Editing a minibinder against an antibiotic biosynthesis monooxygenase

The binder covered a largely nonpolar surface of an antibiotic biosynthesis monooxygenase from Actinomycetes, made of helix faces, a loop rich in glycine, alanine and proline, and nearby strands. Every structure and effect described here came from computational prediction, not measurement.

Target sequence: MTHGLVMDVPAPIEFYDAVHAEVARRSTGGIDGMLLHVGRPTTTGFQVLEIWESKEKCDRFFAEVVGPATASVSGGQAAPGQPVVEEFVPRGLVVPSAAIAF

Starting minibinder, 94 residues: NFFKNLSPREKYYGDIMSDFIADDPDFFLRVVSFLKNGGSEKEAFKILKPKLIEFLKKKGIKLSEKEINEVAEGLVNFYAFMALMAFGVPPSLQ

Folding the sequences together gives this model.
Amino acid sequence: MTHGLVMDVPAPIEFYDAVHAEVARRSTGGIDGMLLHVGRPTTTGFQVLEIWESKEKCDRFFAEVVGPATASVSGGQAAPGQPVVEEFVPRGLVVPSAAIAF
Amino acid sequence: NFFKNLSPREKYYGDIMSDFIADDPDFFLRVVSFLKNGGSEKEAFKILKPKLIEFLKKKGIKLSEKEINEVAEGLVNFYAFMALMAFGVPPSLQ
Repeated sequence: MTHGLVMDVPAPIEFYDAVHAEVARRSTGGIDGMLLHVGRPTTTGFQVLEIWESKEKCDRFFAEVVGPATASVSGGQAAPGQPVVEEFVPRGLVVPSAAIAF
Repeated sequence: NFFKNLSPREKYYGDIMSDFIADDPDFFLRVVSFLKNGGSEKEAFKILKPKLIEFLKKKGIKLSEKEINEVAEGLVNFYAFMALMAFGVPPSLQ
């Protein structure tokens, strides 16, 4: 089942940029099951929107890549505030340039 | 910008922790799920420390007892932080 998440992180956008770059460096062979990743600044930090082919593929990437990348970038330190995550089942996604539509 | 000015020691510990997590992703998910479901950090430390010692030996990394405890405590704190970000990680990965 297609899996979506929105994560609000109370950390500077520079933290997002550093983790994003590190994830990209670790993922030159591609990211199995990721359909969409968007990061944007917010008034309190940054927000991540992701759409995945399945929750299992999302959880696997979280463990194999995001966890290690975040630890490397942060020196193993936690961000000062609490992230908030909302999960959902997407009702549709259309990205014509990538031939994605459902 | 609290991540821009990591000390050399912070960078070194972060790289050790990064490699440790990557070495066994199923173990990472298991501990994250345990903490997310209300497991104690004290119990997480007890399972993380021996695993870390084994990993350090495999990689030929020499740390003192004090440094091993510092990295293991750091791992517990980091896994607890990642558990906040891992809503819905299923315990069945244990």

Each variant was built on the running best, initially the starting design, and compared with it. Edits always refer to the binder and were carried forward only where stated.

The first variant was N1→R + I21→Y + F28→S + F81→L. N1 had no stable partner, I21 touched target G67 and P68, F28 target F62 and A63, and F81 target A78, A79 and P83. Predicted affinity worsened greatly. Y21 hydrogen-bonded to the target's A63 backbone, but R1 and S28 held no lasting contact, and L81 kept only target P83. Lost aromatic packing may explain this, though no edit was isolated.

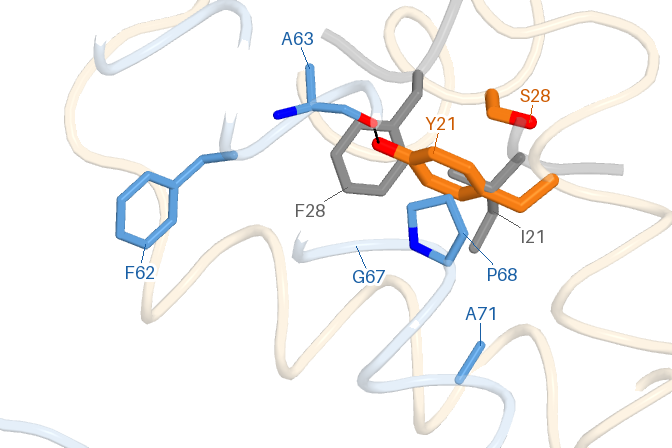
I21→Y and F28→S near target F62, A63, G67 and P68, with old side chains gray, new ones orange and target residues blue. Dashes in these pictures mark polar contacts in a single prediction; the text counts only contacts that most of the models share.

Next came G14→T + F78→Q + F81→I + M82→K. G14 in helix 1 grazed the target around S72. In helix 4, F78 met target T70, A71 and G76, F81 the target loop, and M82 target F62, V66 and T70. These swaps were predicted to leave a much weaker binder. It could not be placed reliably, so a penalty for burying polar groups is only a guess.

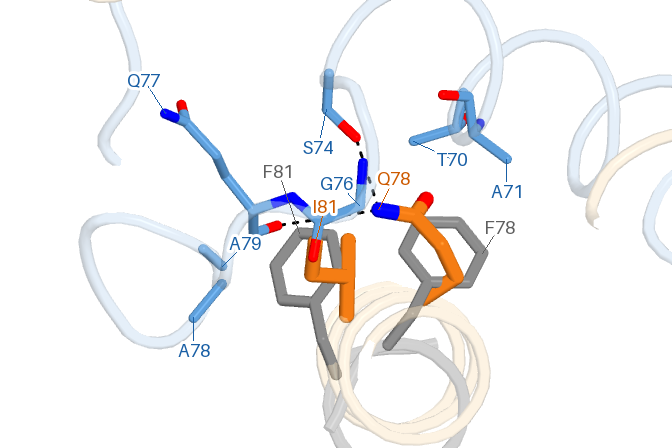
F78→Q and F81→I near target T70, A71, G76, A78 and A79.

F28→W enlarged the helix 2 ring lying against target F62 and A63. The modelled complex bound far less tightly than the running best. W28 kept both partners, hydrogen-bonded to the target's A63 backbone and reached target G67, which binder I21 lost. The larger ring probably crowded its neighbours.

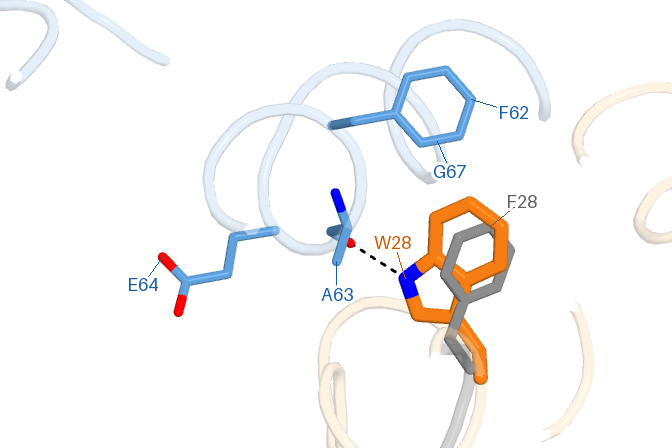
F28→W beside target F62, A63, E64 and G67.

E10→G removed a helix 1 side chain that hydrogen-bonded to target Q77. The result was much poorer predicted binding. G10 merely brushed target G75. The lost contact may have mattered, as may glycine's tendency to loosen helices.

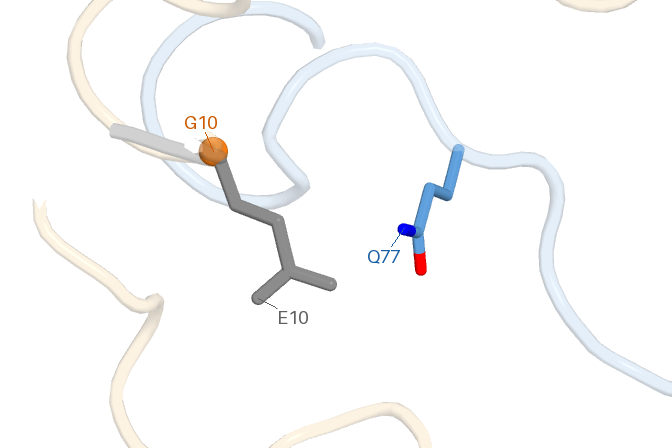
E10→G beside target Q77.

K4→F + L6→Y + L84→Y + A86→E altered both ends of the binder. K4 had no regular partner, L6 touched target S74 and G75, L84 target Q82 and P83, and A86 target F62. Computed affinity fell sharply. No dependable arrangement emerged, leaving the cause unknown, although a charge beside target F62 could be costly.

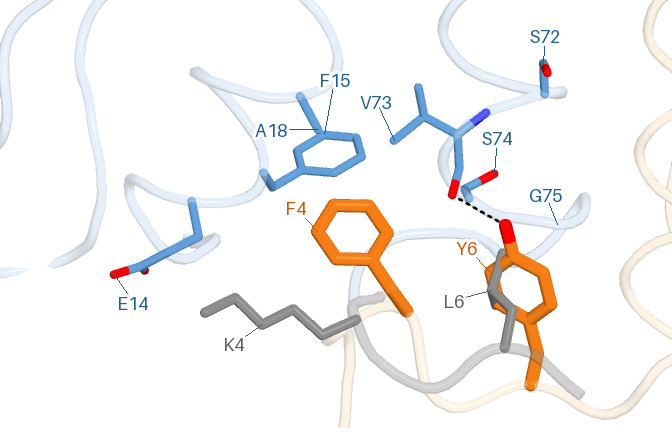
L6→Y and K4→F near target F15, V73, S74 and G75.

F3→V shrank a loop residue resting on target F15. The swap was expected to leave an about equally good binder. V3 touched target F15, A18 and V73, suggesting that a smaller nonpolar group could serve this patch.

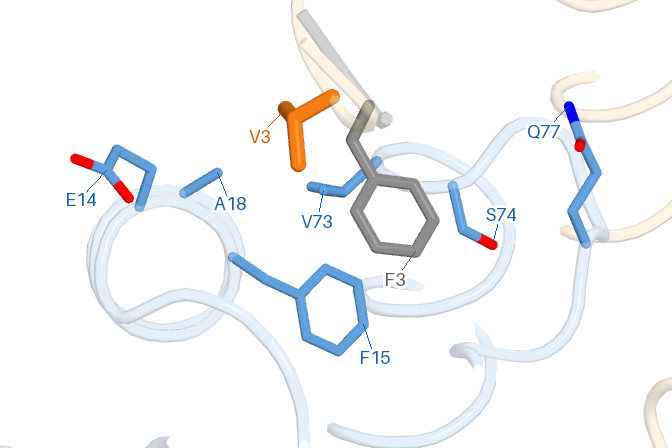
F3→V near target F15, A18 and V73.

In F3→M + K4→A + D15→E + M82→V, the old F3 touched target F15, K4 had no settled contact, D15 hydrogen-bonded to target S72, and M82 lay against target F62, V66 and T70. The predicted complex was far weaker than the running best. M3 met target V73 and E15 kept the hydrogen bond, but A4 and V82 had no stable partners, and binder F2 lost target A79 and P80. Valine's short reach was one plausible cause.

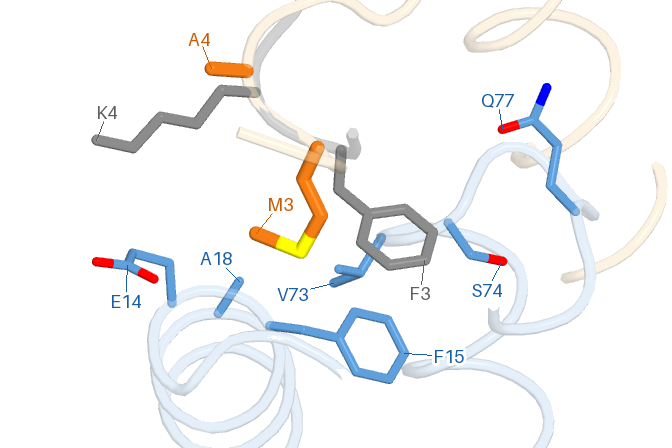
F3→M and K4→A near target F15, A18 and V73.

F87→N changed a loop residue after helix 4 that only skimmed target K55, V85 and E87. The verdict was improved predicted binding, and this became the running best. Binder N87 settled against target E87, although binder E10 lost its hydrogen bond to target Q77. A small amide probably suited these charged surroundings better than a phenyl ring.

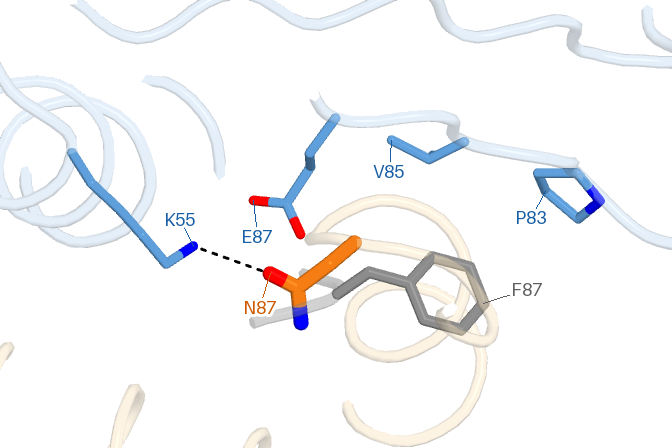
F87→N near target K55, V85 and E87.

F2→Q replaced a loop residue that now covered target F15, A78, A79 and P80 and hydrogen-bonded through its backbone to target Q77. Predicted affinity worsened. Q2 made no persistent contact, suggesting that the ring had anchored this end of the binder.

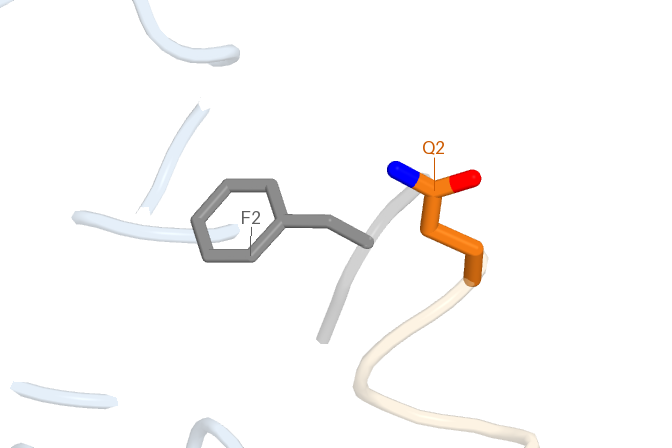
F2→Q with the old binder overlaid on the new pose, and no target residue near enough to draw.

F3→M + I21→T + P25→Q + L29→H followed. F3 lay on the patch around target F15, I21 on target G67 and P68, P25 on target A63 and E64, and L29 on target D59 and A63. The swaps gave a much weaker binder in the prediction. Its placement was too uncertain to read contacts, but added polarity may have spoiled the packing between helices.

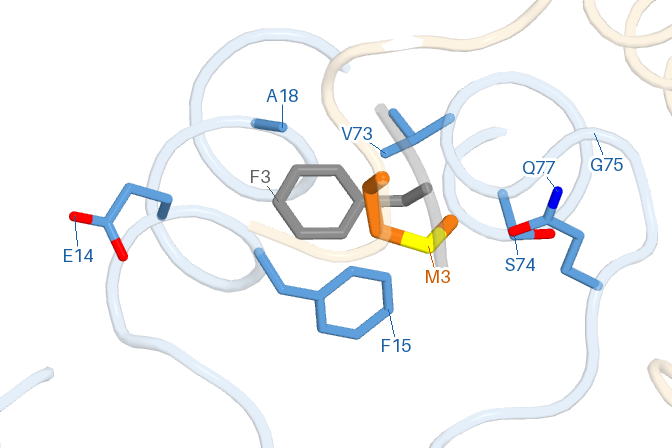
F3→M near target E14, F15, A18 and V73.

E10→D shortened a side chain that by now only grazed target G75 and Q77. The modelled complex bound less tightly than the running best. D10 hydrogen-bonded to target Q77, while binder F2 lost target P80 and binder F3 lost target E14. That bond was apparently not enough. Aspartate, like glycine, favors helices less than glutamate does, which could explain both results here.

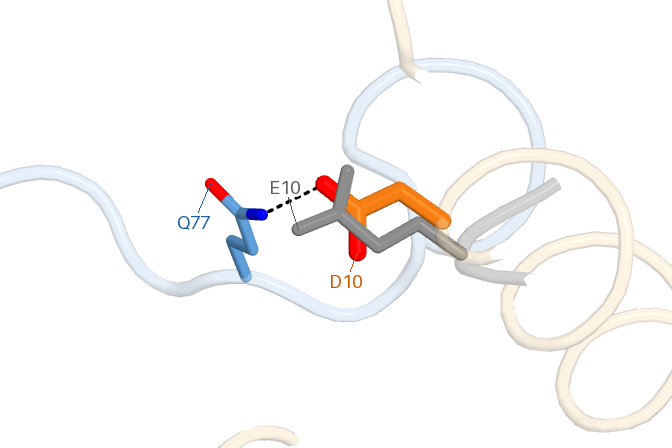
E10→D beside target Q77.

L84→P edited the end of helix 4, where leucine touched target P83. The outcome was better predicted binding, and the edit was carried forward. P84 kept that contact, while binder N87 reached target K55 and hydrogen-bonded to target D59, and binder A86 left target F62. Proline restricts the backbone and may have steered the following loop toward these polar partners.

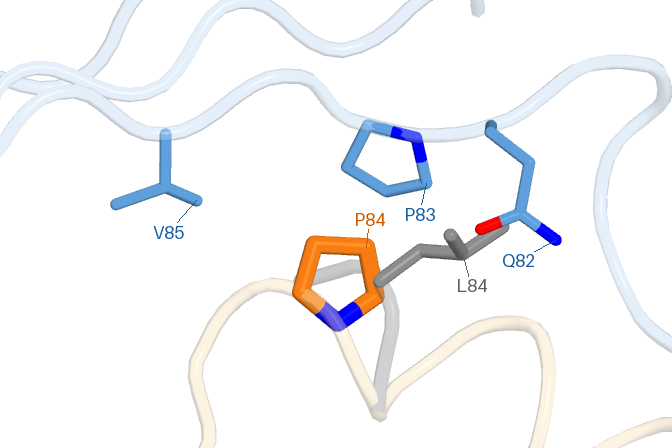
L84→P near target Q82, P83 and V85.

M82→F put a ring where methionine met target F62, V66 and T70. Computed affinity dropped steeply. F82 touched target V66, G67 and T70, but neither it nor binder F28 retained target F62. Together with the earlier valine and lysine variants, this suggested a need for a long, flexible, nonpolar side chain.

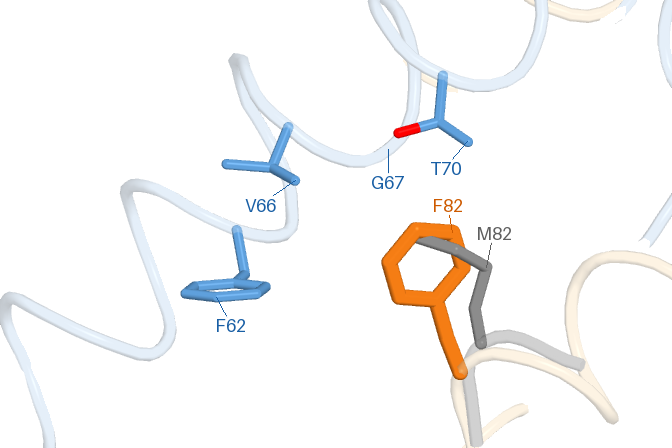
M82→F among target F62, V66, G67 and T70.

In F27→N + G74→N + A80→V + S92→N, the old F27 and S92 had no lasting partners, while in helix 4 G74 brushed target G76 and A80 target Q82. The swaps were predicted to give a stronger binder, which became the running best. The V80 backbone hydrogen-bonded to target Q82, and binder N87 gained hydrogen bonds to target H3 and, through its backbone, target D59. The new asparagines added no contacts. A subtle repositioning may have helped, but no single edit can take the credit.

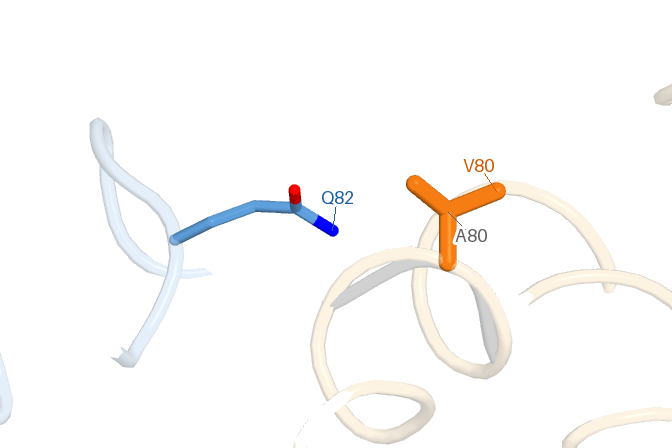
A80→V beside target Q82.

D15→M replaced a helix 1 acid that lightly touched target S72. The modelled complex bound about as tightly as the running best. M15 found no stable partner, so this position probably contributed little.

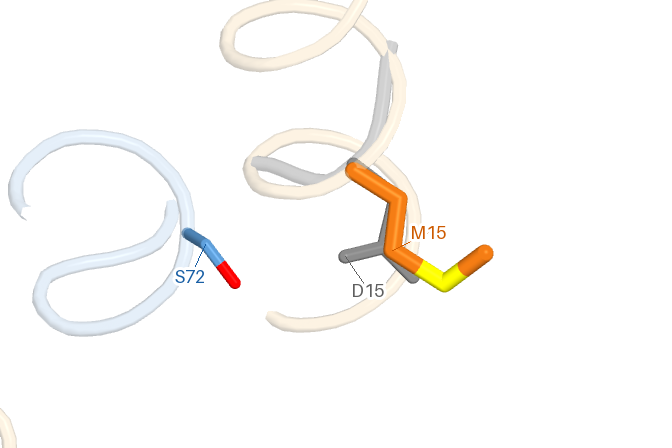
D15→M near target S72.

F78→R introduced a charge where the ring rested on target T70 and A71. Predicted binding was essentially unaffected. R78 lay against target A71 and S74 and hydrogen-bonded to target S74 and the backbone of target G75 and Q77. Binder M17, F81 and M82 each lost some packing, perhaps offsetting those bonds.

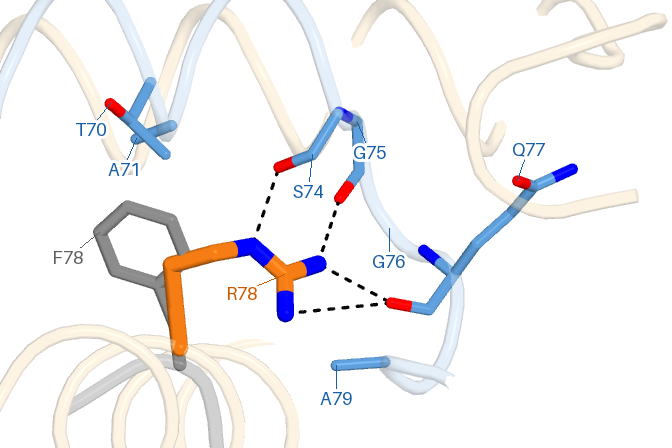
F78→R near target T70, A71, S74, G75 and Q77.

Another variant combined G14→A + F78→N + P84→A + M85→L. G14 skimmed the target around S72, F78 touched target T70 and A71, P84 target P83, and M85 target M7, F62 and P83. Predicted affinity declined. A14 met target S72, N78 hydrogen-bonded to the target's A71 backbone, and A84 kept target P83. Binder L85 and L29 lost target F62, and binder K36 lost its salt bridge with target E87, any of which might have contributed.

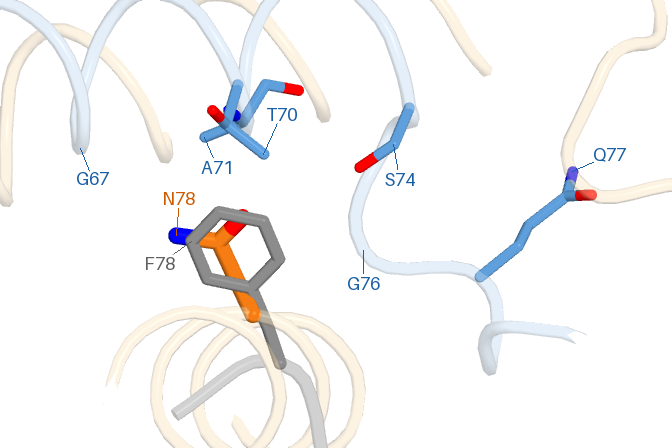
F78→N near target T70, A71 and S74.

The best design overall carried F27→N + G74→N + A80→V + L84→P + F87→N + S92→N. It was predicted to bind far better than the start, with a confidently modelled interface.

Final sequence: NFFKNLSPREKYYGDIMSDFIADDPDNFLRVVSFLKNGGSEKEAFKILKPKLIEFLKKKGIKLSEKEINEVAENLVNFYVFMAPMANGVPPNLQ

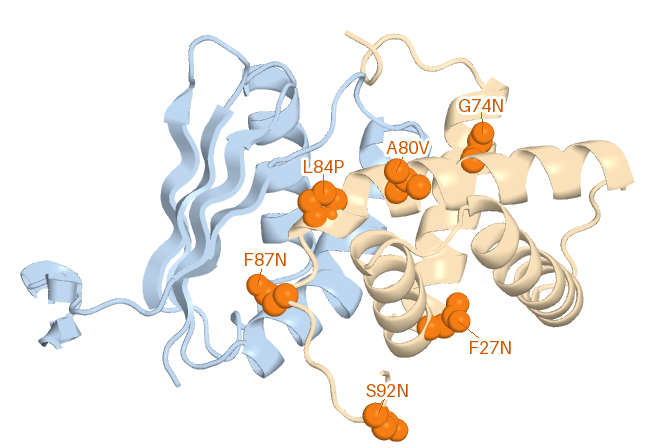
The final complex, with the target pale blue, the binder pale orange and side chains that differ from the start as orange spheres.

The predictions favored a nonpolar core with a polar rim. Binder F28 and M82, supported by L29 and M85, gathered around target F62, while the rings of binder F2 and F81 covered the target loop. At the rim, they favored glutamate at binder position 10, proline at 84 and a small amide at 87. Binder position 3 tolerated valine, 15 methionine and 78 arginine, without gain. The predictions argued against a larger ring at 28, a rigid ring at 82, a polar replacement at 2, glycine or aspartate at 10, and making several core positions polar at once. New hydrogen bonds did not reliably make up for lost packing.